Mutating a nanobody against a Frondihabitans siderophore-interacting protein

The target is a siderophore-interacting protein from Frondihabitans, possibly one domain of it.

Target sequence: MPREFVLLTPEMPGDAAFRSAADAIGVPIALHLDAGGLLARFSTPESDPLVTVLHPQRAPGPDEIARILPGVQPRPGTLEHVWWSDVVVPWGAAQQLAVRLAEAIASALGGTLVDLASPPMPPSTDPAP

Starting nanobody, numbered sequentially along the chain: EVQLVESGGGLVQPGGSLRLSCVGSGRLDGIDVLGWYRQAPGQEPEFLARIIGRDRISYADSVKGRFTISRDLAKSTVYLQMDYLKPEDTAVYYCNALDVNDNIDAWGQGTQVTVSS

A model of the two together, with the target as the first chain:
Amino acid sequence: MPREFVLLTPEMPGDAAFRSAADAIGVPIALHLDAGGLLARFSTPESDPLVTVLHPQRAPGPDEIARILPGVQPRPGTLEHVWWSDVVVPWGAAQQLAVRLAEAIASALGGTLVDLASPPMPPSTDPAP
Amino acid sequence: EVQLVESGGGLVQPGGSLRLSCVGSGRLDGIDVLGWYRQAPGQEPEFLARIIGRDRISYADSVKGRFTISRDLAKSTVYLQMDYLKPEDTAVYYCNALDVNDNIDAWGQGTQVTVSS
């Protein structure tokens, strides 16, 4: 199963943010927008997959986010999370590079990246292994 | 590789229900993301529902509470149960399967749903 993240952003993710994130990494990254832009796939120039960002949807309200993503803490000064994008990283990907890229996408959008490393843990503060 | 075939579309009155099926040519238990989308003529595709990994399900706001995605891995099938259908739900409905490790993004040919009185 892939590694899973959620990208919570004030603005809808799009081509400009994806390209900005790829440029910020400091190594060559290929970006493909598939199926009319329904998903963005990031890979190495050798076509090794790194990050896939699924089509964004309107985020649920804060209470539902907290229920779905236990351990997500609103940061002081964070604007409303408007968009929810599911992000998947293949288990065979270069993990450090893939995570840096996912974080760069979040940063380009002023958003938050939530790591779902394991099934969400109910009310525990411990991250999954 | 995966080939997908949707079925179960048709004409239904407002308030009615339909269940769409999407049969995969191979096993779906290795697929990372399974989803349903729809497209009306001249419109961009619209996300409806997806299953990510083992059990993570999400829905577009426009269908939440009315549509239910499920799967039966033994039958290599993904379902979309559609209740309380509205004329705005008229579209061609597509299922999608992503294997992110192999860069596979498979789509079916679609099934027409028409909601009209």

Nothing here was measured; every structure and every effect on binding is a prediction.

Round 1 changed the binder's serine 58 to leucine and asparagine 101 to leucine. Ser58, in CDR2, had hydrogen-bonded to the target's Gln57, while Asn101, in CDR3, lay against its Pro90. Predicted association was strongly disfavored relative to the starting design, which remained the template, the best design so far. The variant could not be placed reliably, and neither mutation could be blamed individually.

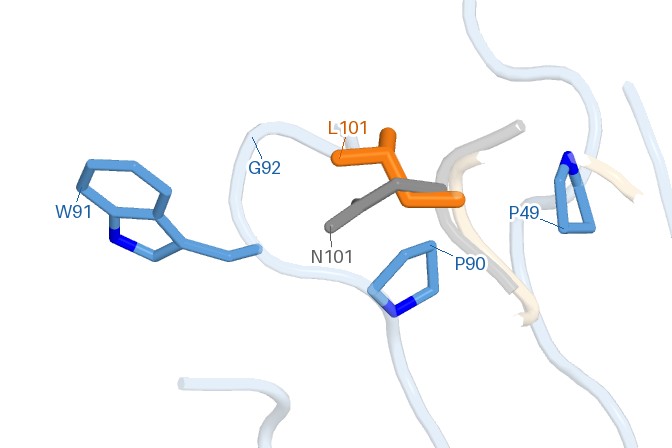
Asparagine 101 to leucine near the target's Pro90 and Trp91, with the old side chain gray, the new one orange and target residues blue. Throughout, dashed lines are the polar contacts of just the one model drawn; only those that persist from model to model count as bonds in the text.

Round 2 changed arginine 56 to leucine in CDR2. The arginine had formed salt bridges with the target's Glu4 and Asp86 and rested against its Leu116. For predicted binding, this was very harmful, and it was dropped. No dependable pose emerged, but leucine probably left those acidic groups without a compensating charge.

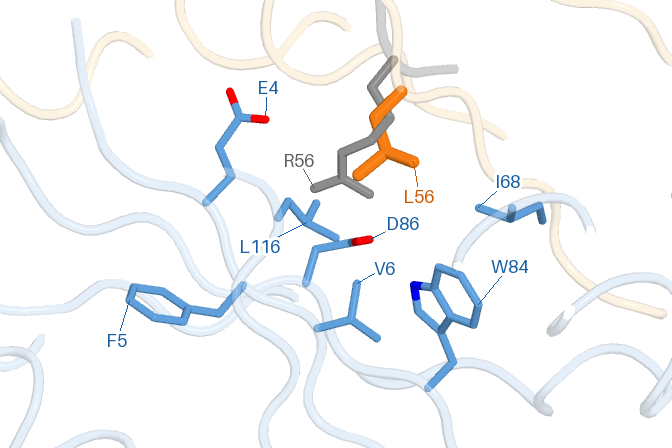
Arginine 56 to leucine, with the target's Glu4, Asp86 and Leu116.

Round 3 combined arginine 56 to tyrosine, at that same salt-bridging position, with leucine 98 to phenylalanine in CDR3, where the leucine had touched the target's Leu39. The model suggested that the pair severely hindered recognition, so the template stayed. The pose was uncertain. Losing the positive charge could again explain the result, although the phenylalanine may have contributed.

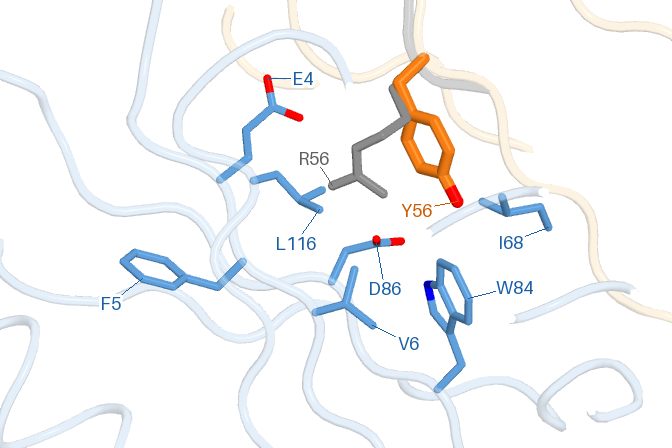
Arginine 56 to tyrosine, overlaid on the earlier design's pose, near the target's Glu4, Asp86 and Leu116.

Round 4 changed only leucine 98 to threonine, at the contact with the target's Leu39. With this mutation, the nanobody was expected to bind far worse, and leucine stayed. The model found no trustworthy arrangement. Threonine, shorter and more polar, probably covered this hydrophobic patch poorly.

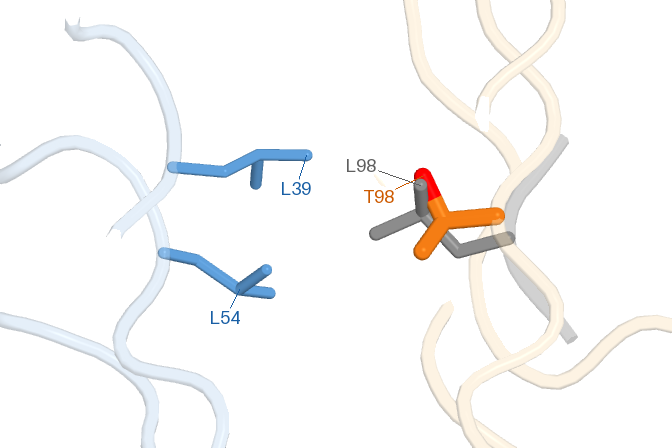
Leucine 98 to threonine, with the target's Leu39 and Leu54.

Round 5 changed glycine 53 to proline in CDR2, where the glycine had grazed the target's Glu4. Modelled association was disfavored relative to the template, which was retained. The pose was unreliable, but glycine permits backbone angles that other residues resist, and the loop may have needed that freedom.

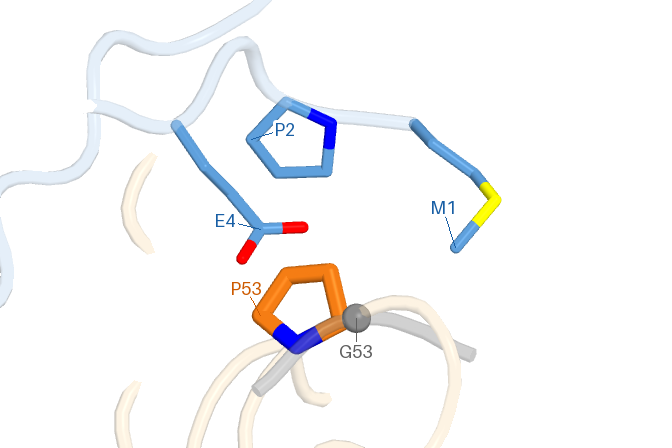
Glycine 53 to proline, with the target's Met1, Pro2 and Glu4.

Round 6 paired glycine 53 to lysine with leucine 98 to phenylalanine, replacing the binder residues beside the target's Glu4 and Leu39, respectively. The pair was predicted to be very harmful to binding and was discarded. No convincing pose was found. A positive charge near Glu4 did not suffice here, though either larger side chain could have been at fault.

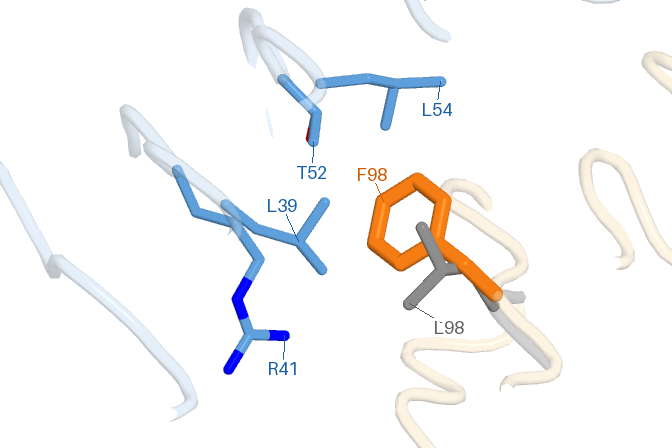
Leucine 98 to phenylalanine, with the target's Leu39, Arg41, Thr52 and Leu54.

Round 7 changed leucine 98 to proline and valine 100 to leucine. These CDR3 residues had rested on the target's Leu39 and Pro90, respectively. The model indicated that the pair hindered recognition, and neither was kept. The placement was doubtful; proline may have distorted the backbone, or the longer leucine may have fitted poorly.

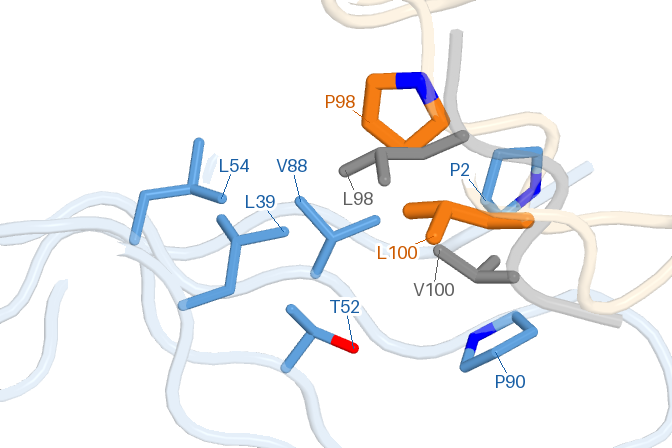
Leucine 98 to proline and valine 100 to leucine, with the target's Leu39, Val88 and Pro90.

Round 8 changed aspartate 32 to valine in CDR1, where the aspartate had lain against the target's Pro2. The variant was expected to bind worse and was set aside. Its pose was unresolved, but a branched, nonpolar side chain may have suited this spot poorly despite the neighboring proline ring.

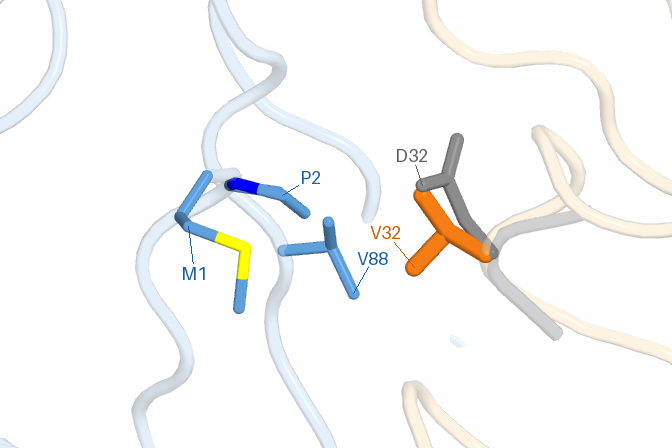
Aspartate 32 to valine, with the target's Met1, Pro2 and Val88.

Round 9 changed serine 58 to glycine, removing the side chain that had hydrogen-bonded to the target's Gln57. Predicted association was favored over that of the template, and this variant replaced it. Gly58 only brushed Gln57, so the serine's bond appeared dispensable. The contacts did not explain the gain, though extra room or flexibility may have helped.

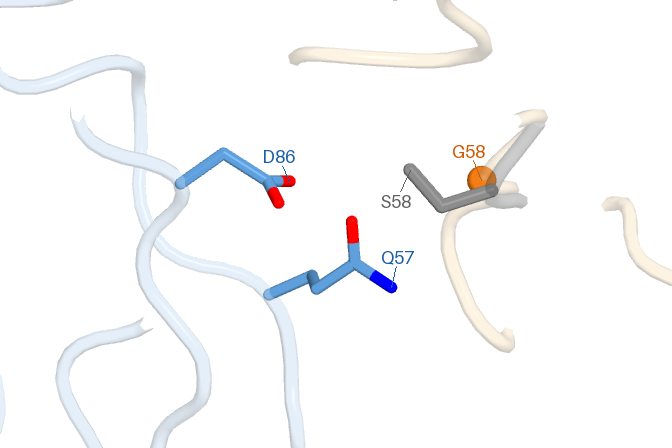
Serine 58 to glycine, with the target's Gln57 and Asp86.

Round 10 combined aspartate 55 to glycine in CDR2 with aspartate 105 to asparagine in CDR3. Asp55 had no lasting target contact, whereas Asp105 sat near the target's like-charged Asp34. For computed binding, the pair was beneficial, and both entered the template. Gly55 still made no stable contact, and Asn105 lightly touched Asp34. Reduced repulsion or a freer CDR2 loop could have helped, but this round could not separate them.

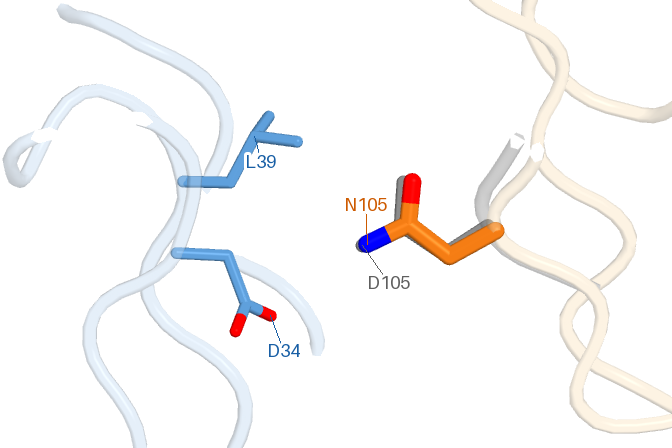
Aspartate 105 to asparagine, with the target's Asp34 and Leu39.

Round 11 changed aspartate 32 to serine, again beside the target's Pro2. The model suggested that this enhanced recognition, and it was carried forward. Ser32 kept that contact, while the binder's Val100 also reached Pro2 and its Asn101 gained a hydrogen bond to the backbone of the target's Met1. Given the valine result, removing charge was not enough; a small polar residue probably let the target's N-terminus settle against CDR3.

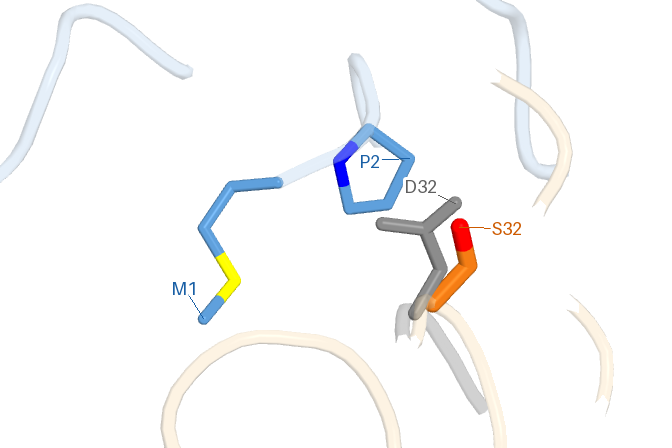
Aspartate 32 to serine, with the target's Met1 and Pro2.

Round 12 changed glycine 30 to tryptophan in CDR1, where the glycine had just reached the target's Met1. The variant was expected to bind about equally well, so the template was unchanged. Trp30 leaned on the target's Pro129, but a contact with a possibly mobile chain end may be worth little.

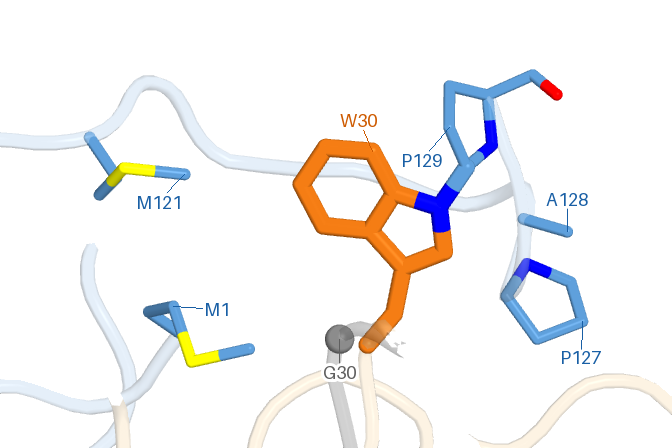
Glycine 30 to tryptophan, with the target's Met1, Ala128 and Pro129.

Round 13 changed asparagine 96 to aspartate and asparagine 101 to tyrosine. Asn96 had skimmed the target's Leu39, while Asn101 had hydrogen-bonded to the backbone at its Met1 and Trp91 and touched its Pro90. Predicted association was strongly disfavored, and the template stood. Asp96 had no persistent contact, and Tyr101 lay against Trp91 without the asparagine's bonds. The binder's Val100 left the target's Pro49, Val88 and Pro90 for Trp91, making a backbone hydrogen bond there, and the binder's Asp102 backbone bonded to the target's Arg41. CDR3 seemed to have shifted into a poorer fit, through either mutation or both.

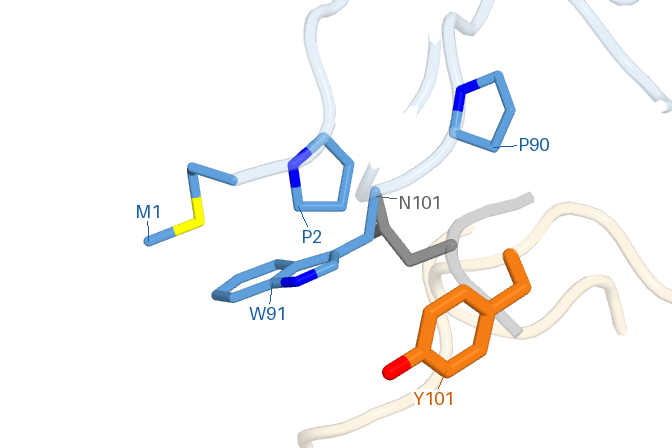
Asparagine 101 to tyrosine, with the target's Met1, Pro90 and Trp91.

Round 14 changed glycine 53 to methionine. The glycine had been in faint contact with the target's Met1, Pro2 and Glu4. For modelled binding, this was harmful, and glycine stayed. Met53 pressed against Met1 and Pro2, and the binder's Arg54 reached Glu4, but its Asn101 lost the hydrogen bond to Met1. Together with the proline result, this suggested that a side chain here disturbs the fit around the target's N-terminus.

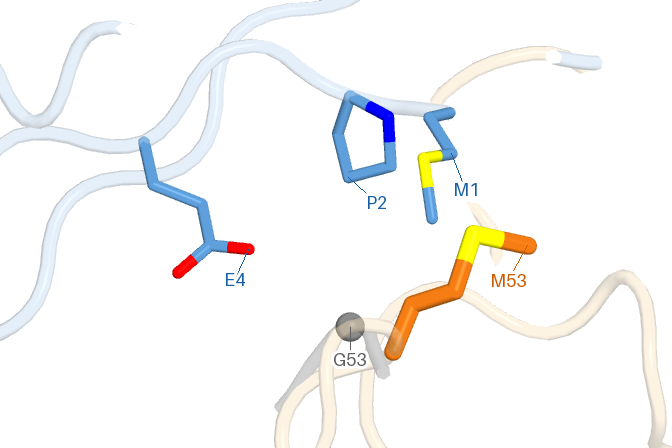
Glycine 53 to methionine, with the target's Met1, Pro2 and Glu4.

Round 15 changed asparagine 105 back to aspartate. In the current template, the asparagine had hydrogen-bonded to the target's Asp34. The model suggested that the reversal left recognition about the same, and asparagine was retained. Like charges were neighbors again, and the binder's Pro45 lost contact with the target's Gly36. Charge at 105 thus seemed to matter little, hinting that Gly55 contributed in round 10, although it was never tested alone.

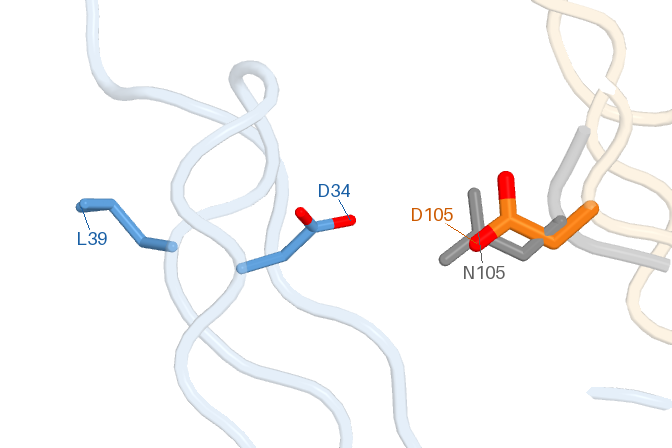
Asparagine 105 to aspartate, with the target's Asp34 and Leu39.

The best design came from round 11 and carried aspartate 32 to serine, aspartate 55 to glycine, serine 58 to glycine and aspartate 105 to asparagine. It was predicted to bind far better than the starting nanobody, with moderate confidence in its interface.

Final sequence: EVQLVESGGGLVQPGGSLRLSCVGSGRLDGISVLGWYRQAPGQEPEFLARIIGRGRIGYADSVKGRFTISRDLAKSTVYLQMDYLKPEDTAVYYCNALDVNDNINAWGQGTQVTVSS

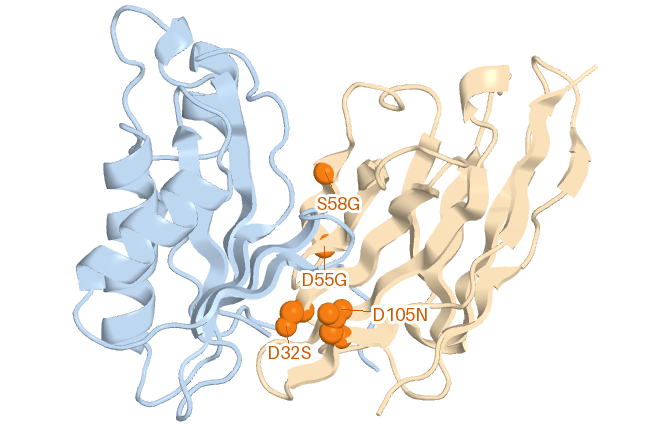
The final complex, with the target pale blue, the binder pale orange and side chains that differ from the start as orange spheres.

The predictions favored positive charge facing the target's Glu4 and Asp86, supplied by the binder's Arg56 and, at Asp86, by the untested Arg50. They favored medium-sized hydrophobic residues in CDR3: Leu98, which began against the target's Leu39 and ended against its Thr52, and Val100, among its Pro2, Pro49, Val88 and Pro90. The binder's Asn101 offered a compact amide for the target's backbone, although it and Val100 were only mutated alongside other positions.

Elsewhere in the binder, the predictions favored small residues: serine at 32, glycine at 53 and 58, and possibly glycine at 55. Bulk at 30 and the choice of asparagine or aspartate at 105 made little difference. The predictions argued against removing the charge at 56, replacing Leu98, putting valine at 32, or giving 53 a side chain.